# Substitutions in a minibinder against a ubiquitin-like domain

## The target surface

The binder covered a patch of β-strands and adjoining loops on a chordate ubiquitin-like domain-containing protein. Isoleucine, valine, phenylalanine and histidine side chains made up much of this surface, with positively charged arginines alongside them.

Target sequence: MENEMTETAKLNQPAVPNKDQVGLKLLRISGATHSFVFLPSDTISDVTKHVFDNWPEEWTEDTVEEHGVLRLIYQGRFLHGKATLGALKIPSGKTTIMHLVSRATVPEPNAQGK

Starting binder, 63 residues: QDDIDEFFDIMASAKLSSRQLRILRSLRRAAKRGRGAALLARYRSDFSPSMVKLMEAFLRYMQ

Folding the sequences together gives this model.
């Protein structure tokens, strides 16, 4: 029995995690939300890069210029980019809620010449 | 490097009024002295419920 809906595939992106996937429902400060699926082996950096590359259309007013400005906050704490979802003990087969926030633009590298 | 400064830089980059930005500056200073959560309680109505929850979680962690 298939759970796929062929006629509305573009509206029903596969954001429901199976038992081997980690679901993340990401909340923006604006109140916008979107759900994504990942693997336990994905790092937080993998997550933010994927979200940047697959930016939801409903977040058009919250766009960012590069993935490097994105941060995840979970339970009041910033998540480190090198941590995997599995190492953080985020459960598979379920959807976990986190905030996706963005820094202001990364400061320019200080010029070599001053 | 200072999570407090990074957090409040992020909050300040949101679409906020001048009044909200002034309150954020006060919250940043209070957070550095361990008084951020108490000060936030006075200004809950100036921010959305979701933003208040995020700030409360962060400020409680920093205690």
């Amino acid at each position: 029995m298939e759970n796929e809906m062929t006629e509305t595939a573009k509206l029903n992106q596969p954001a429901v995690p199976n038992k081997d996937q980690v679901g993340l429902k990401l909340l923006r400060i604006s109140g916008a939300t979107h759900s994504f699926v990942f693997l336990p082996s994905d790092t937080i950096s993998d997550v933010t890069k994927h979200v940047f590359d697959n930016w939801p259309e409903e977040w058009t007013e919250d766009t960012v210029e590069e993935h490097g400005v994105l941060r995840l906050i979970y339970q009041g704490r910033f998540l480190h980019g090198k941590a995997t979802l599995g190492a953080l003990k985020i459960p598979s087969g379920k959807t976990t809620i986190m905030h996706l926030v963005s820094r202001a633009t990364v400061p320019e590298p200080n010029a070599q010449g001053k | 490097q200072d999570d407090i400064d990074e957090f409040f830089d992020i909050m300040a980059s949101a679409k906020l009024s001048s009044r909200q930005l002034r309150i954020l500056r006060s919250l940043r200073r209070a957070a550095k002295r361990g008084r951020g959560a108490a000060l936030l309680a006075r200004y809950r109505s100036d921010f959305s419920p979701s933003m208040v929850k995020l700030m409360e979680a962060f400020l409680r962690y920093m205690q």

In the starting design, helix 1 of the binder met target Ile29, Arg71, Ile73, Phe78 and the stretch from Val101 to Ala104. Helix 4 met target Ile29, Ile73, Arg77 and His99. All structures, and every gain, loss or lack of effect, were estimated by computation and not measured. Each mutant was built from and compared with the incumbent, the best design up to that point.

## Around target Ile29 and Phe78

With valine in place of binder Ser50, predicted binding was stronger. The serine, in helix 4, had only grazed target Ile29 and His99, whereas valine rested against Ile29. Its extra bulk probably helped it reach a surface that serine left largely uncovered. This mutant became the incumbent.

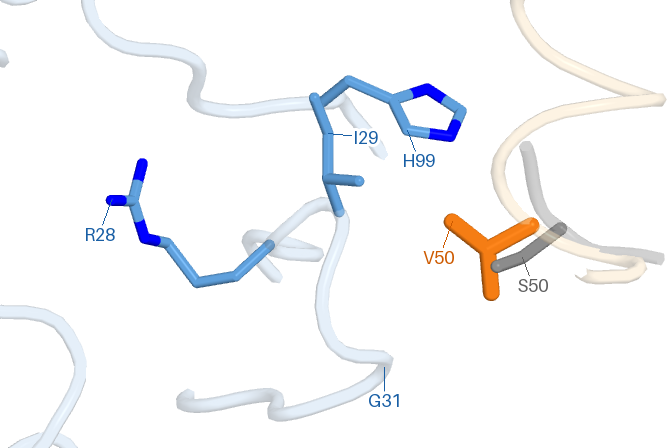
Valine (orange) in place of binder Ser50 (gray), with target Arg28, Ile29, Gly31 and His99 in blue. Here and below, any dashes link polar atoms that lie close in one sampled model; the description keeps to bonds found in a majority of the models.

Glutamate in place of binder Asp3 left predicted binding about the same. Both acidic side chains lay against target Phe78 from helix 1, and the additional methylene group found no new partner. Asp3 was retained.

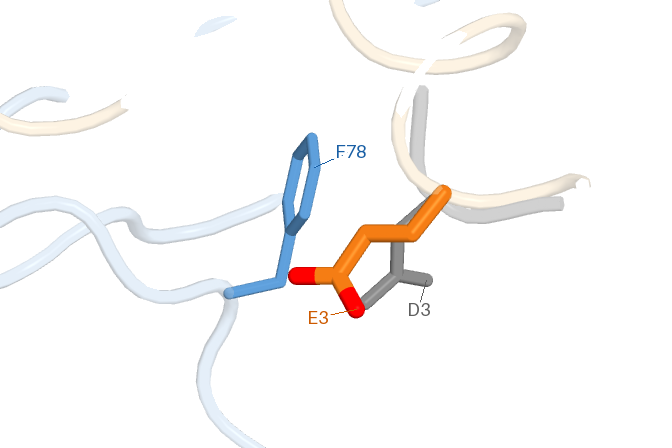
Glutamate in place of binder Asp3, beside target Phe78.

Tyrosine in place of binder Ala14 was predicted to stabilize the complex. Alanine at this loop position had scarcely reached target Ile29, while tyrosine settled against it, and binder Met51 lost its own contact with that residue. The broad aromatic ring plausibly covered the nonpolar isoleucine well enough to outweigh that loss. Tyr14 was carried forward with Val50.

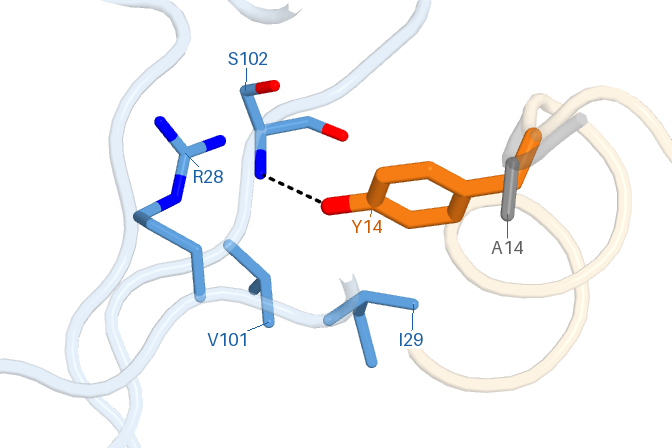
Tyrosine in place of binder Ala14, with target Arg28, Ile29, Val101 and Ser102.

## Helix 4 over the target strands

Asparagine in place of binder Leu54 produced a large predicted loss. Leucine had sat against Ile73 and His99 on the target strands, and the mutant could not be placed on the target with confidence. Asparagine is close to leucine in size but polar, which suggested that this site needed a nonpolar side chain.

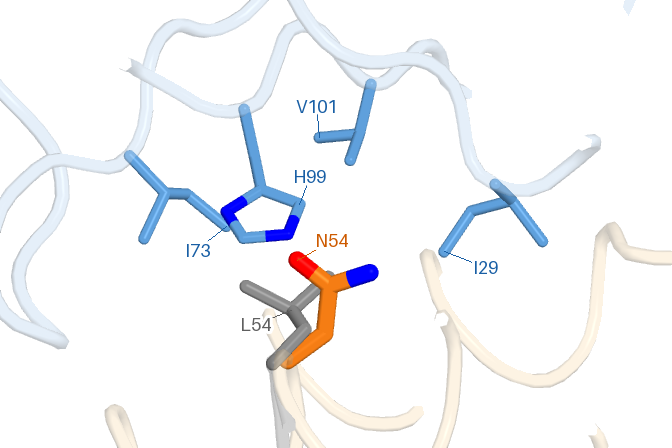
Asparagine in place of binder Leu54, laid onto the earlier design's pose, with target Ile29, Ile73, His99 and Val101.

With tyrosine in place of binder Leu54, predicted binding was much weaker. The tyrosine formed hydrogen bonds to the backbone of target Leu27 and Ile29 and touched Arg28, Ile29, His99 and Val101, but the contact with Ile73 was gone. Elsewhere, binder Tyr61 gained target Gln75, and binder Ile10 lost target Ser102. The new contacts apparently could not compensate for a ring that fitted the leucine's space poorly.

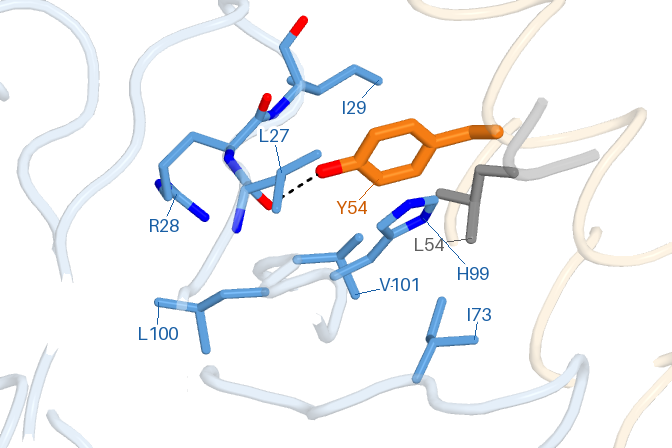
Tyrosine in place of binder Leu54, among target residues including Leu27, Ile29, Ile73 and His99.

Serine in place of binder Leu54 was predicted to destabilize the complex severely. No reliable binding arrangement emerged, and a small hydroxyl side chain presumably could not cover target Ile73 and His99 as leucine had. The incumbent kept Leu54.

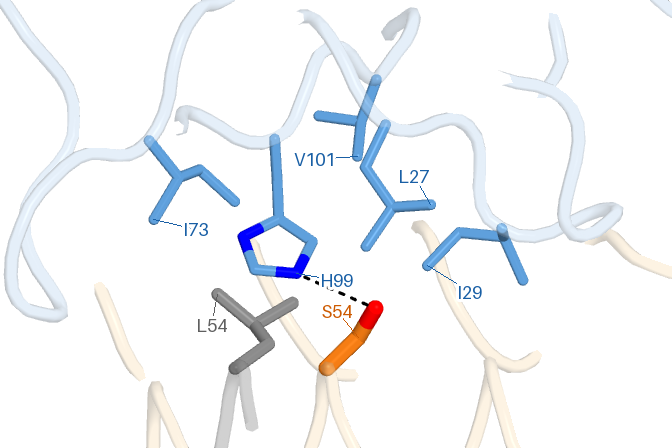
Serine in place of binder Leu54, with target Leu27, Ile29, Ile73, His99 and Val101.

## Helix 1 along target Val101 to Ala104

Threonine in place of binder Ser13 made no appreciable difference to predicted binding. Serine had skimmed target Ser102, Arg103 and Ala104. Threonine, with its added methyl group, made firmer contact with Ala104, but binder Met11 lost target Ile29. The changes may have offset each other, and Ser13 stayed.

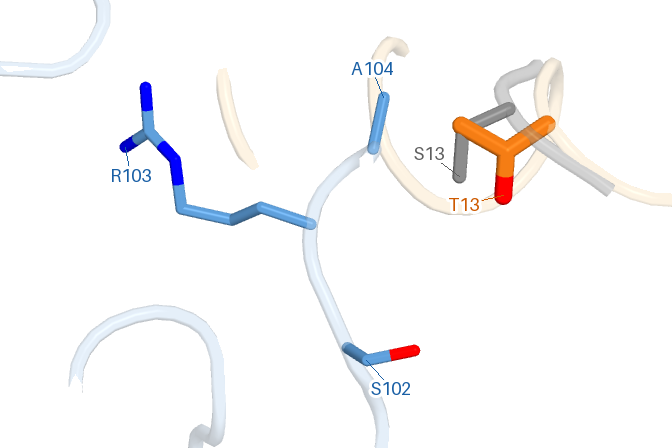
Threonine in place of binder Ser13, near target Ser102, Arg103 and Ala104.

Leucine in place of binder Ile10 brought a large predicted loss. Isoleucine had nestled among target Phe78, Val101, Ser102 and Arg103. Leucine kept only Phe78 and Ser102, and binder Tyr61 also parted from target Gly76. Because the two side chains are isomers of similar hydrophobicity, the result pointed to shape, with isoleucine's branch near the backbone seeming to suit the site.

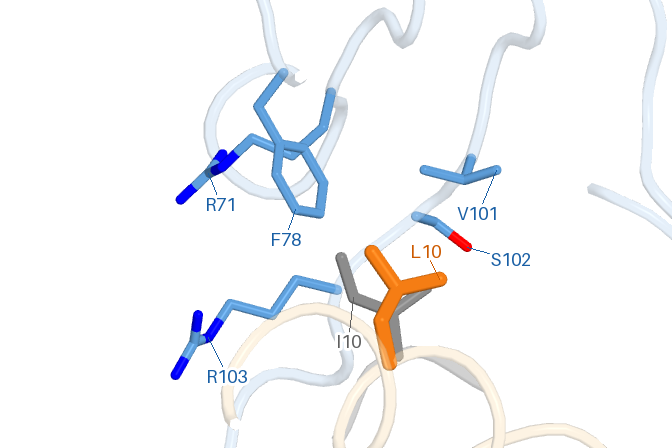
Leucine in place of binder Ile10, with target Arg71, Phe78, Val101, Ser102 and Arg103.

Alanine in place of binder Ile10 made predicted binding far weaker. Of the isoleucine's partners, its methyl group reached only target Val101, probably leaving the space beside Phe78 unfilled. Binder Met51 regained target Ile29, but this did not make up the difference, and Ile10 was kept.

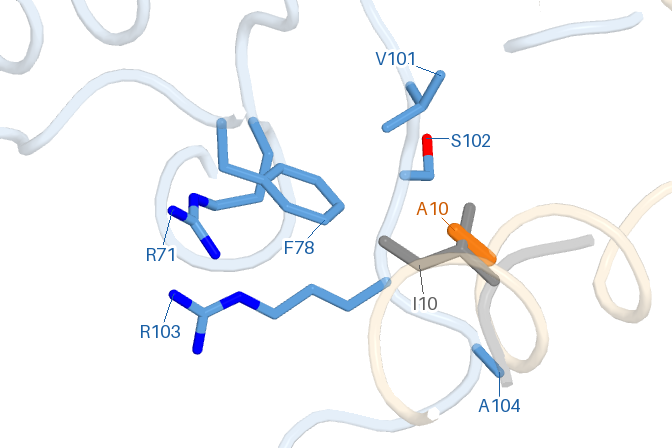
Alanine in place of binder Ile10, with target Arg71, Phe78 and Val101 to Ala104.

## Across the patch, from target Arg71 to Ile29

Tyrosine in place of binder Glu6 was predicted to destabilize the complex. The glutamate, in helix 1, had formed a salt bridge with target Arg71 and leaned on Phe78. Tyrosine hydrogen-bonded to Arg71 and touched that residue, Phe78 and target Val106 to Pro109. However, binder Asp3 lost target Phe78 and binder Ile10 lost target Ser102, so accommodating the rigid ring may have disturbed its neighbors. The substitution was not adopted.

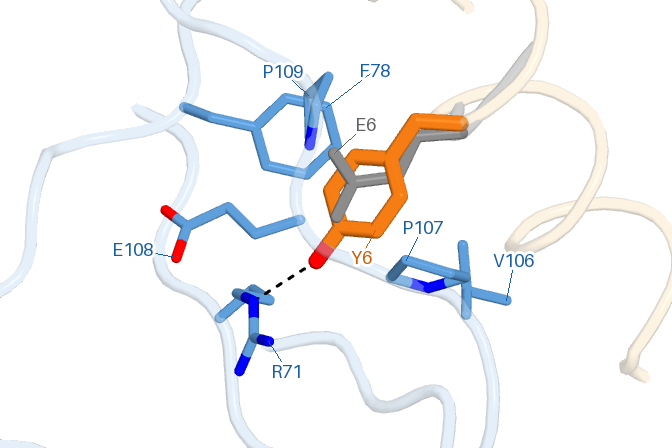
Tyrosine in place of binder Glu6, with the old binder laid onto the new pose, beside target Arg71, Phe78 and Val106 to Pro109.

With glutamine in place of binder Val50, predicted binding was essentially unchanged. Valine had contacted target Leu27 and Ile29 in the incumbent, whereas glutamine lay against Gly31. Target Ile29 gained binder Leu54 and lost binder Met11. The position thus seemed to accept polar as well as nonpolar side chains that reached the target. Val50 remained.

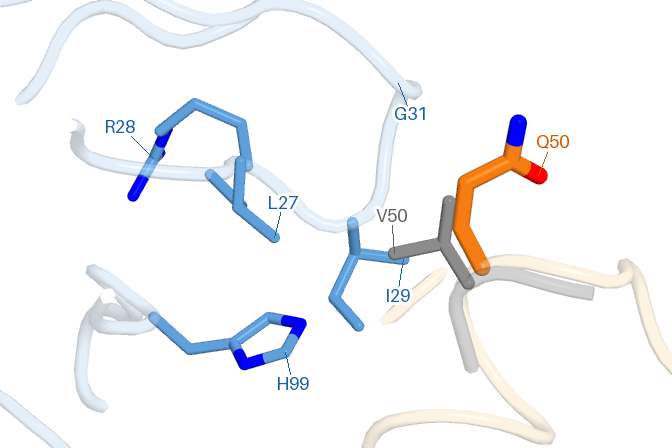
Glutamine in place of binder Val50, with target Leu27, Arg28, Ile29, Gly31 and His99.

A mutant combining glutamate in place of binder Asp3 with serine in place of binder Phe7 showed a large predicted loss. Asp3 had touched target Phe78, and Phe7 had spanned Ile73 and Phe78, but the mutant's position on the target was uncertain. Since the glutamate alone had been neutral on an earlier incumbent, removal of the aromatic ring from this hydrophobic patch was the likelier cause. Neither substitution was kept.

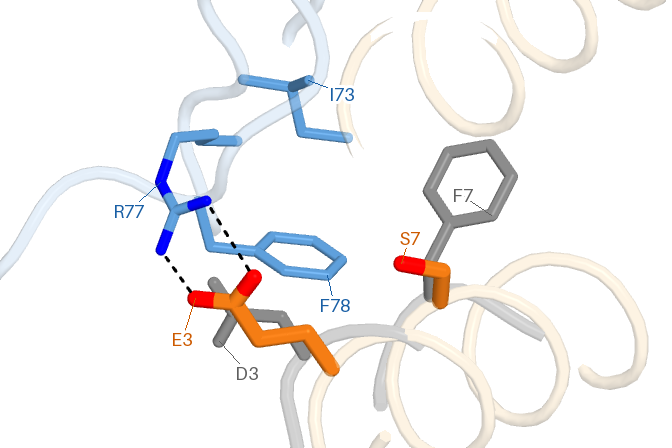
Serine in place of binder Phe7 and glutamate in place of binder Asp3, with target Ile73, Arg77 and Phe78.

Aspartate in place of binder Ile10 was predicted to destabilize the complex greatly. It yielded no dependable model of the bound state. Burying a carboxylate beside target Phe78 and Val101 would be expected to be costly, even with arginines nearby, and the incumbent stood.

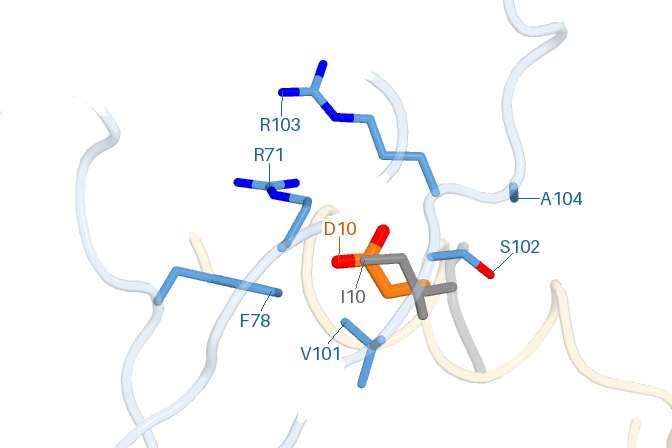
Aspartate in place of binder Ile10, with target Arg71, Phe78 and Val101 to Ala104.

Glycine in place of binder Glu6 left predicted binding much weaker. The salt bridge to target Arg71 and the contact with Phe78 both disappeared, and binder Asp3 lost Phe78 as well. Besides offering no side chain to the target, glycine may have loosened helix 1. Glu6 was retained.

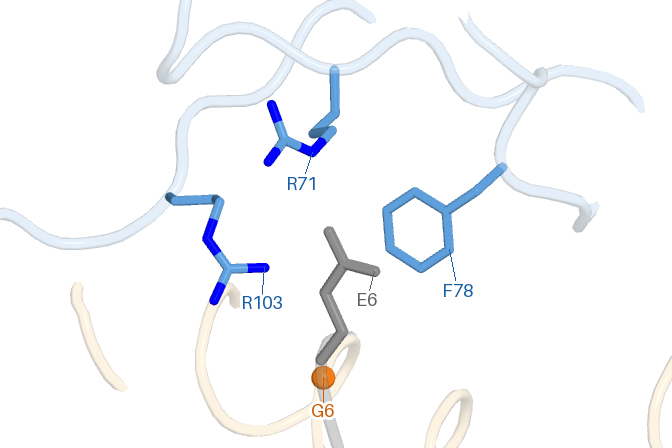
Glycine in place of binder Glu6, with target Arg71, Phe78 and Arg103.

## Helix 4 beyond the contact surface

Alanine in place of binder Val52, together with valine in place of binder Met62, gave a predicted gain. Neither position held a consistent contact with the target before or after, although binder Met51 returned to target Ile29. The contacts did not clearly explain the gain, and it could not be assigned to either substitution alone. Both entered the incumbent.

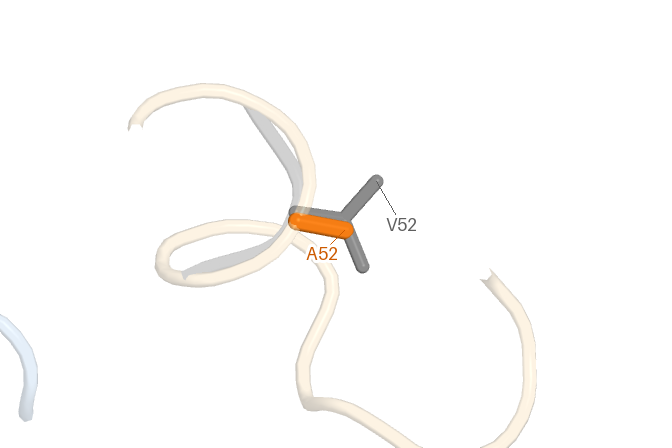
Alanine in place of binder Val52, with no target residue close enough to be drawn.

## Helix 1 beside the target arginines

Lysine in place of binder Glu6 was predicted to be roughly neutral. Salt bridges to target Arg71 and Arg103 gave way to a positive charge close to Arg71, while the contact with Phe78 persisted. Binder Ser13 and Tyr14 gained hydrogen bonds to the backbone of target Ala104 and Ser102, respectively, and binder Ile10 lost target Ser102 and Arg103. The new bonds may have balanced these costs, and a long, flexible side chain against Phe78 appeared to matter more than the sign of its charge. Glu6 stayed.

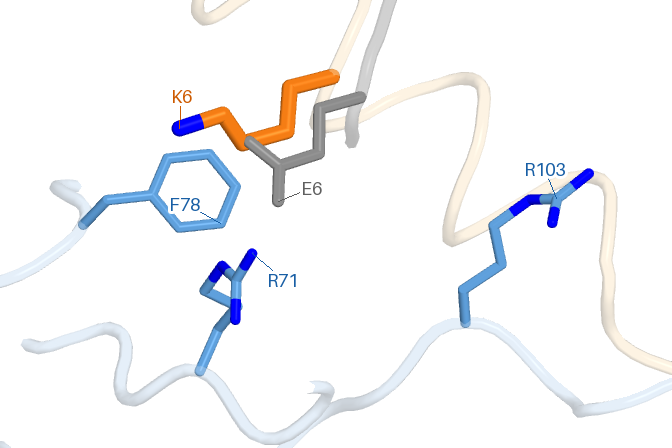
Lysine in place of binder Glu6, with target Arg71, Phe78 and Arg103.

## The whole interface

The best design carried tyrosine in place of Ala14, valine in place of Ser50, alanine in place of Val52 and valine in place of Met62. Its predicted binding was far stronger than that of the starting design, and its interface was modelled with confidence.

Final binder: QDDIDEFFDIMASYKLSSRQLRILRSLRRAAKRGRGAALLARYRSDFSPVMAKLMEAFLRYVQ

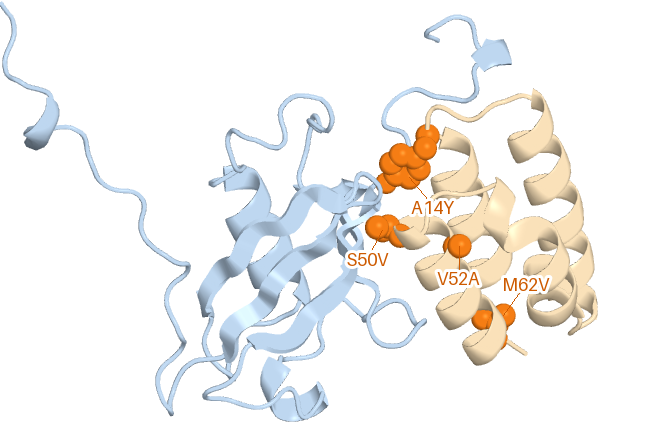
The final complex, with the target in pale blue, the binder in pale orange and the side chains that differ from the start as orange spheres.

The predictions favored a closely fitted hydrophobic center on the binder: isoleucine at position 10 against target Phe78 and Val101, leucine at 54 against Ile73 and His99, and probably phenylalanine at 7 across Ile73 and Phe78. Near target Ile29, they favored tyrosine at binder position 14 and a side chain larger than serine at 50, where valine and glutamine served about equally. Binder position 6 was best filled by a long, flexible residue, either glutamate or lysine. Ala52 and Val62 were favored as a pair, and positions 3 and 13 tolerated conservative substitutions.

The changes to avoid, by these predictions, were glycine or tyrosine at binder position 6 and, in the hydrophobic center, small, polar or charged side chains. Even leucine at 10 or a contact-rich tyrosine at 54 was strongly disfavored, suggesting that this surface required a matching shape as well as nonpolar chemistry.